Student: The site on the bacterial flagellar protein FlgN is mostly helical, and it mixes oily leucines and isoleucines with small polar and charged side chains. How does a binder cover such a surface, when every polar group it buries must give up water? I have a 77-residue minibinder to start from.

The target sequence: MQSNIIEKLYASFADLETAIESAKRTLAQKENVPAEIVERLKSYDGILAKQRGLAASLCEFINQGNWDEVSRHVGLINGLSAMIRDDARAILAALTDDTRVTEEEDINFC

The starting binder: NKNALRGPIVNKLYDVLFTLYIAYKFEGYSDEEIMKKLEEKVKKWIENEEDEELKKMIKKMMKEFEKVIEEIRRRNQ

This is the structural model for those sequences.
């Protein structure tokens, strides 16, 4: 089945929504998950909601042939994606530091 | 033009990879297991995509993701 690129954009938002919900469900089943991580995942929902609003406006500007506004909205959507990416990358870096031991005395390892 | 939408699509897929990685870490999977799961997901994205330019961008995105994950792992060893 062929999809136009606007449909693919909306599908990509749905893919992220699904990934966020999966992550939240996993974390809800675990003890000792830092509340900060759960809150940061919840914040991705808000960013995605803003992107959906921008995409709706983007579609209207495409219909009008207003390519300057299309370009501006693409930039705004991309900027919001960078916020999610940078935050998730920081979470992963912190998790990798903690995968081994929870004690700081190990840092004295020769 | 509509070609400008490829970037936003790929950026969202990139966000998906990081988000899923976090979830898999909490499920207890090793980094190697997680990368195999995500590689398989990206492979399906590429196989199901008919837009050749978008395929190229998704492949490039996965290469960049691999670099980022490897950098994180090496810093913490």
């Amino acid at each position: 089945m062929q999809s136009n690129i606007i449909e693919k954009l909306y599908a990509s938002f749905a893919d992220l929504e699904t990934a966020i919900e999966s992550a939240k469900r996993t974390l809800a089943q675990k003890e000792n998950v830092p509340a900060e991580i759960v809150e940061r995942l919840k914040s991705y929902d808000g960013i995605l909601a803003k992107q959906r609003g921008l995409a709706a406006s983007l579609c209207e500007f495409i219909n009008q042939g207003n390519w300057d506004e299309v370009s501006r909205h693409v930039g705004l959507i991309n900027g919001l994606s960078a916020m999610i990416r940078d935050d998730a990358r920081a979470i992963l870096a912190a998790l990798t530091d903690d995968t081994r031991v929870t004690e700081e005395e190990d840092i004295n390892f020769c | 033009n509509k070609n400008a939408l490829r970037g936003p699509i790929v950026n969202k897929l990139y966000d998906v990879l990081f988000t899923l990685y976090i979830a898999y870490k909490f499920e207890g999977y090793s980094d190697e297991e997680i990368m195999k799961k995500l590689e398989e997901k990206v492979k399906k994205w590429i196989e199901n995509e008919e837009d050749e330019e978008l395929k190229k961008m998704i492949k490039k995105m996965m290469k960049e993701f691999e670099k980022v994950i490897e950098e994180i792992r090496r810093r913490n060893q």

Tutor: All the structures and binding outcomes here are computed, not measured. Each round edits the best design so far, and residues belong to the binder unless I assign them to the target.

Student: Would lysine in place of Ala23 make the starting design bind better or worse?

Tutor: Better, by prediction. Alanine touches only the target's own Ala23, while lysine also reaches target Ser22 and Thr26. No salt bridge appears, so the longer chain probably helps by covering more surface, although Leu5 loses target Leu58. Lys23 is carried forward.

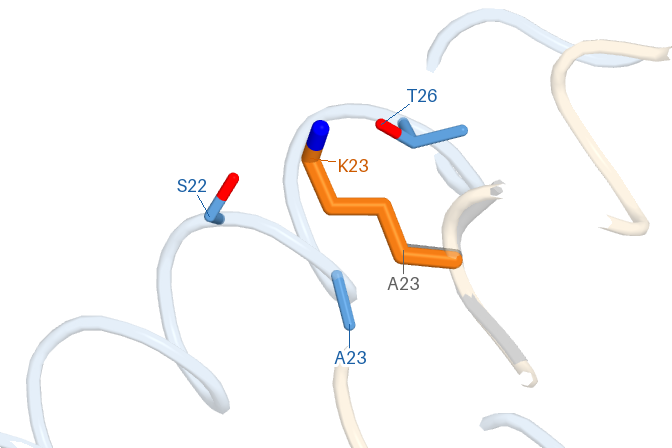
Lysine (orange) in place of Ala23 (gray), with target Ser22, Ala23 and Thr26 (blue). Dashes in these pictures mark polar contacts in a single prediction; a bond that most other predictions lack is treated as absent in the text.

Student: With valine in place of Phe26, does the binder become less sticky?

Tutor: Yes, it is predicted to be less sticky. The ring lies against target Leu27, Val33, Ile37 and Leu95. Valine keeps both leucines and touches target Thr26 and Lys30, but loses target Val33, Ile37 and a backbone hydrogen bond to target Lys30. It seems too short for this oily patch, so Phe26 stays.

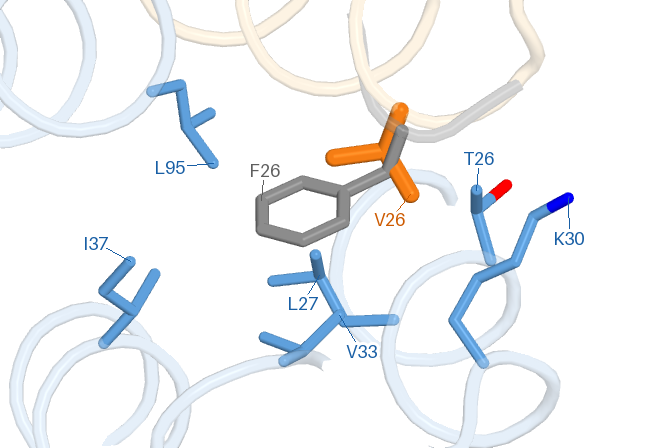
Valine in place of Phe26, with target Leu27, Lys30, Val33, Ile37 and Leu95.

Student: Rank glutamine in place of Arg6, asparagine in place of Tyr21 and isoleucine in place of Lys23, together, against the best design so far.

Tutor: The best design so far is predicted to bind far more strongly. The contacts don't explain why: position 6 still grazes target Ile5, position 21 still meets target Leu92, and position 23 keeps its partners. No single edit can be blamed.

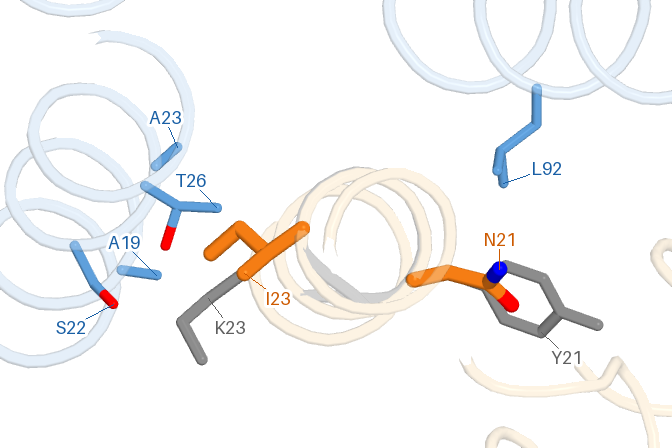
Isoleucine in place of Lys23 and asparagine in place of Tyr21, with target Ser22, Ala23, Thr26 and Leu92.

Student: Is the combination of serine in place of Pro8, arginine in place of Phe26 and tyrosine in place of Glu50 enhancing, neutral or detrimental?

Tutor: Strongly detrimental to computed affinity. Serine hydrogen-bonds to target Asn78 but leaves target Val74. Arginine bonds to the backbone of target Asn32, yet of the oily patch it keeps only target Leu27. Tyrosine forfeits the salt bridge to target Lys8. The new hydrogen bonds apparently cannot repay these combined losses.

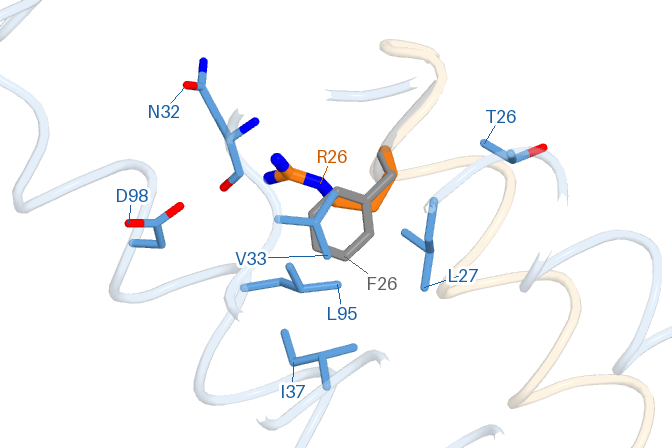
Arginine in place of Phe26, with target Leu27, Asn32, Val33, Ile37 and Leu95.

Student: Is binding gained or reduced with glutamate in place of Lys2?

Tutor: Neither; predicted binding is about the same. Glutamate keeps target Ile5 and adds a hydrogen bond to the backbone of target Gln2. Charge seems to matter little here, and Lys2 stays.

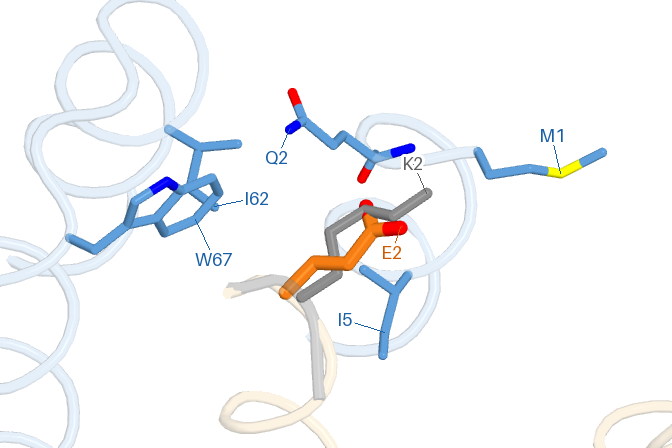
Glutamate in place of Lys2, with target Gln2 and Ile5.

Student: Would threonine in place of Ile22 bind better or worse?

Tutor: Far worse, as modelled. Isoleucine nestles against target Ala88, Ile91 and Leu92, whereas threonine meets target Ile91 and Leu95. Elsewhere, Pro8 loses target Asn78 and Val68 loses target Arg89. A smaller side chain bearing a hydroxyl probably suits these nonpolar neighbours poorly.

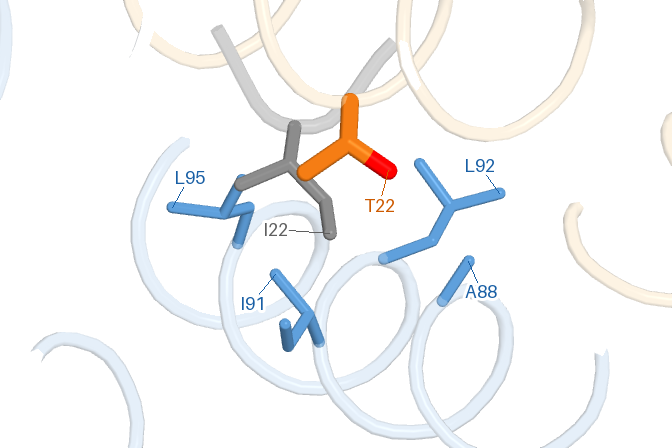
Threonine in place of Ile22, with target Ala88, Ile91, Leu92 and Leu95.

Student: Does stickiness drop with asparagine in place of Tyr21, leucine in place of Ile22 and tyrosine in place of Glu49?

Tutor: Yes, the predicted drop is large. Beforehand, Tyr21 and Ile22 share target Leu92, and Glu49 pairs with target Lys8. The variant cannot be placed reliably on the target, so there are no new contacts to explain this round.

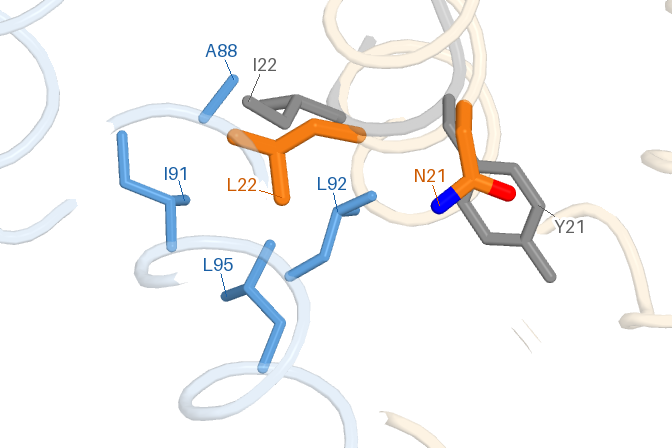
Leucine in place of Ile22 and asparagine in place of Tyr21, laid onto the earlier design's pose, with target Ala88, Ile91, Leu92 and Leu95.

Student: Which binds more strongly, glutamine in place of Ala4 or the best design so far?

Tutor: Neither; the predictions look equivalent. Alanine only brushes target Val74, while glutamine hydrogen-bonds to target Ser71. That bond may merely replace one with water. The edit is not kept in this round.

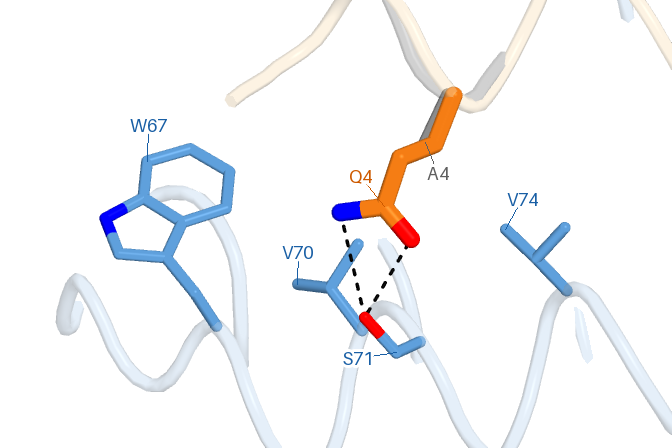
Glutamine in place of Ala4, with target Ser71 and Val74.

Student: How would you classify alanine in place of Glu49, phenylalanine in place of Ile69 and leucine in place of Ile72?

Tutor: Neutral for predicted affinity. Position 49 gives up its salt bridge to target Lys8, position 69 loses a faint touch on target Leu92, and position 72 shifts from target Thr96 to target Leu92 and Ala93. Either these contacts matter little or the changes cancel. None is kept.

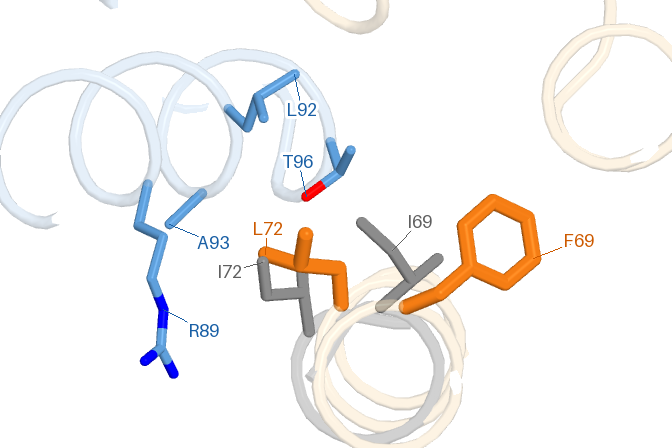
Leucine in place of Ile72 and phenylalanine in place of Ile69, with target Leu92, Ala93 and Thr96.

Student: Is binding gained or reduced with histidine in place of Val68?

Tutor: Reduced, in the prediction. Both side chains rest against target Arg89, so the contacts offer no clear cause. A bulkier, more polar ring may fit less comfortably there.

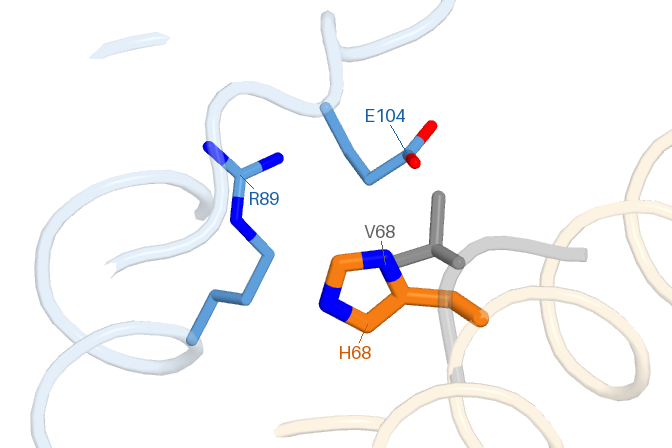
Histidine in place of Val68, with target Arg89 and Glu104.

Student: Would glutamate in place of Tyr14 do better or worse?

Tutor: Neither; expected binding is about the same. Both lie against target Arg85, and despite its opposite charge, glutamate forms no salt bridge with it. The ring appears dispensable, but Tyr14 stays.

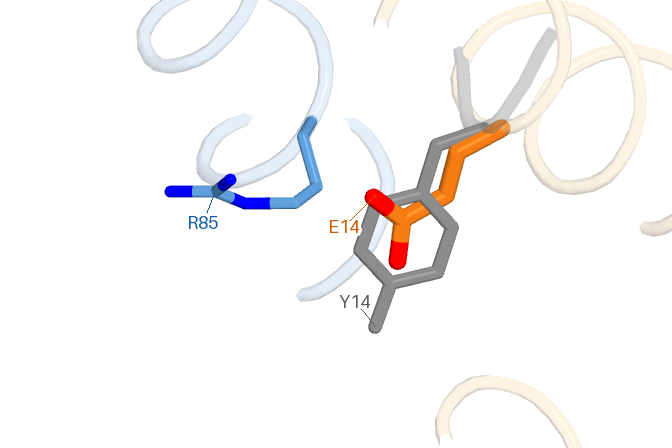
Glutamate in place of Tyr14, with target Arg85.

Student: Is the binder less sticky with methionine in place of Arg6?

Tutor: No, it is modelled as about equally sticky. Either residue only skims target Ile5, so an oily side chain probably has little to bury. Arg6 remains.

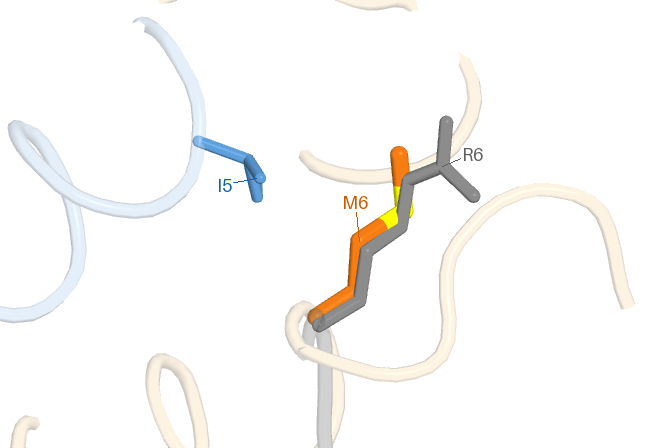
Methionine in place of Arg6, with target Ile5.

Student: How does a variant with glutamine in place of Asp15, tryptophan in place of Ile22 and valine in place of Lys23 rank?

Tutor: Far below the best design so far in predicted binding. Glutamine adds hydrogen bonds to target Ser81, and tryptophan reaches further, to residues including target Ile37 and Leu41. But valine loses target Ser22 and Thr26, Thr19 loses target Ile20, and Pro8 loses target Asn78. The big ring may disturb how the helix sits, though this round doesn't isolate it.

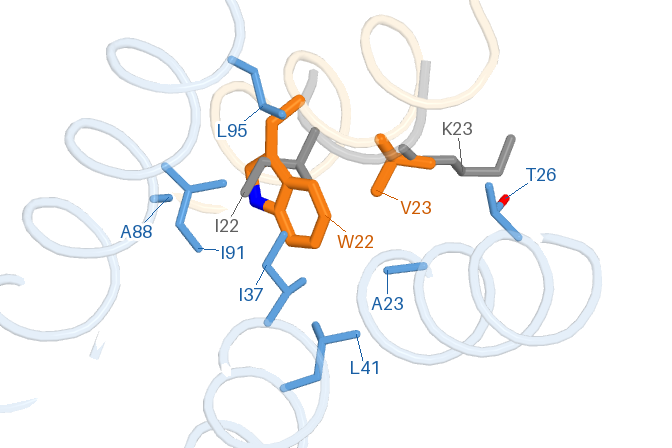
Tryptophan in place of Ile22 and valine in place of Lys23, with target Ala23, Thr26, Ile37, Leu41 and Ile91.

Student: Classify tyrosine in place of Phe18, isoleucine in place of Leu20 and valine in place of Ile22.

Tutor: Detrimental to modelled affinity. Tyrosine keeps the ring's partners and adds a hydrogen bond to target Asp106, position 20 stays on target Ala19, and valine loses target Ala88. Looser packing at position 22 is a plausible cause, but the other edits may contribute.

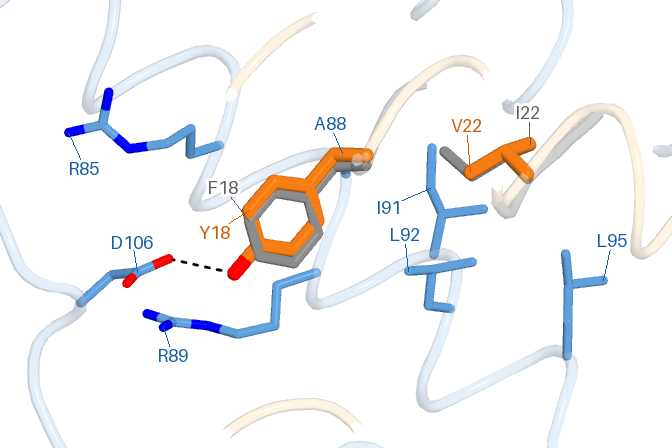
Tyrosine in place of Phe18 and valine in place of Ile22, with target Ala88, Ile91, Leu92 and Asp106.

Student: Is binding gained or reduced with glutamine in place of Ala4, isoleucine in place of Lys12 and valine in place of Thr19?

Tutor: Gained, by prediction, and all three edits are carried forward. Isoleucine gives up lysine's hydrogen bonds to target Gln51 and Ser81 but stays against target Ser12, Phe13 and Leu16. Valine keeps target Ala19 and Ile20 and adds target Tyr44. Gln4 again bonds to target Ser71, while Asn11 and Asp15 gain hydrogen bonds to target Ser81.

Since Gln4 alone is neutral, the benefit probably comes from no longer burying a charge or a hydroxyl among oily residues. The shares of positions 12 and 19 cannot be separated.

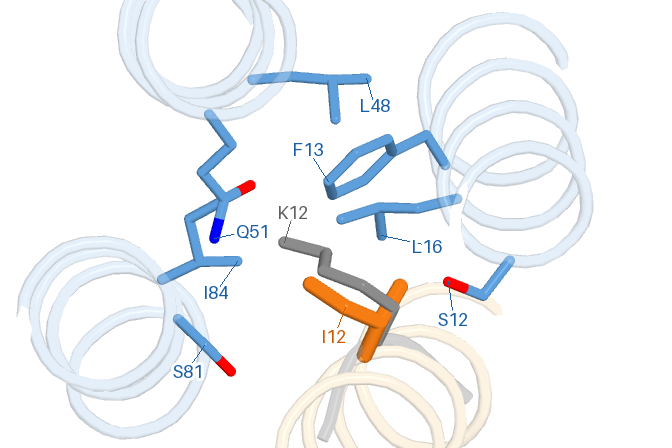
Isoleucine in place of Lys12, with target Ser12, Phe13, Leu16, Gln51 and Ser81.

Student: Would that design bind better or worse with tyrosine in place of Lys2, asparagine in place of Val16 and lysine in place of Phe18?

Tutor: Far worse, as computed. Tyrosine adds target Trp67, and asparagine stays on target Leu16 while bonding to the backbone of target Asp15. Lysine trades target Arg89 for target Ala88 and Leu92, and bonds to the backbone of target Arg85. Elsewhere, Asn11 loses its bond to target Ser81. Polar groups beside leucines, or positive charge near arginines, could be the cost.

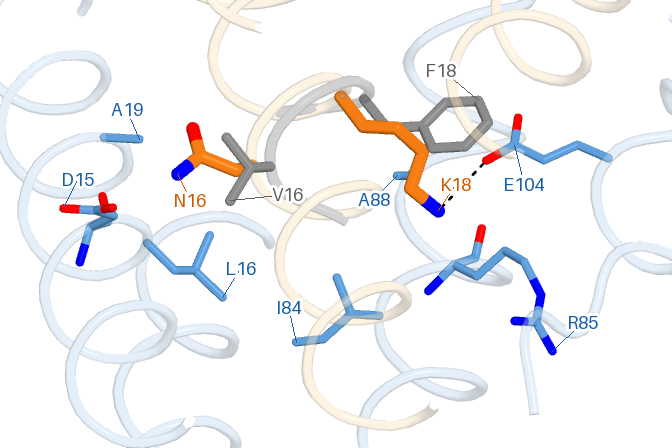
Lysine in place of Phe18 and asparagine in place of Val16, with target Asp15, Leu16, Arg85 and Ala88.

Student: With arginine in place of Pro8, does the binder become less sticky?

Tutor: Yes, it is expected to. Arginine keeps proline's partners, target Val74 and Asn78, but Lys2 loses target Ile62 and Gln4 loses target Ser71. That suggests the start of the helix shifts to accommodate it. Pro8 stays.

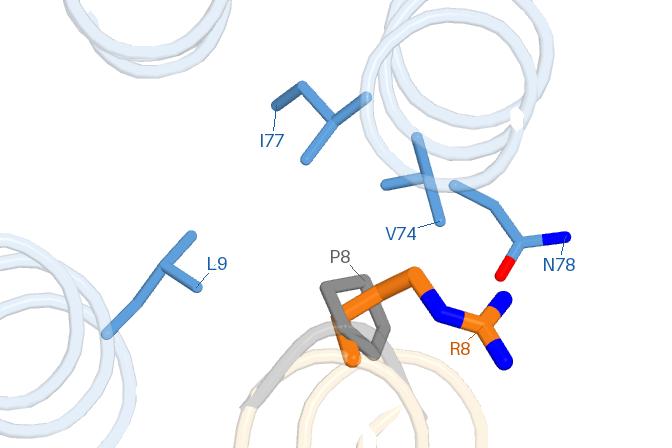
Arginine in place of Pro8, with target Val74 and Asn78.

Student: Which design is best overall?

Tutor: The one carrying Gln4, Ile12, Val19 and Lys23. It is predicted to bind far better than the start, with a confidently modelled interface.

Its sequence: NKNQLRGPIVNILYDVLFVLYIKYKFEGYSDEEIMKKLEEKVKKWIENEEDEELKKMIKKMMKEFEKVIEEIRRRNQ

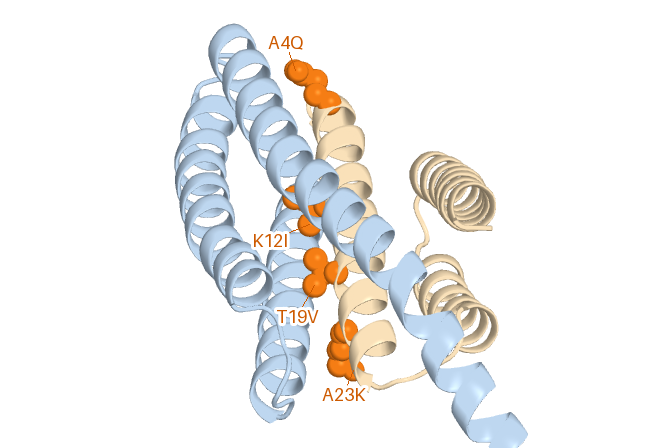
The whole final complex, with the target pale blue, the binder pale orange and the side chains that differ from the start as orange spheres.

Student: So what does this target want from a binder?

Tutor: The predictions favor a first helix with a well-fitted nonpolar face: Ile12 against target Phe13 and Leu16, Val19 against target Ile20 and Tyr44, Ile22 against target Ala88, Ile91 and Leu92, and the ring of Phe26 reaching target Val33 and Ile37. Around that face, they favor a long lysine at 23 and compact residues at Pro8 and Val68. Val16 and Phe18 look worth keeping, though that evidence comes only from combined edits. Positions 2, 4, 6 and 14 tolerate the single edits tried.

They argue against shrinking Phe26 or making Ile22 polar, and every variant that replaces Ile22 fares worse, alone or in company. Avoid giving up nonpolar fit for an extra hydrogen bond, since added bonds here often bring no predicted gain.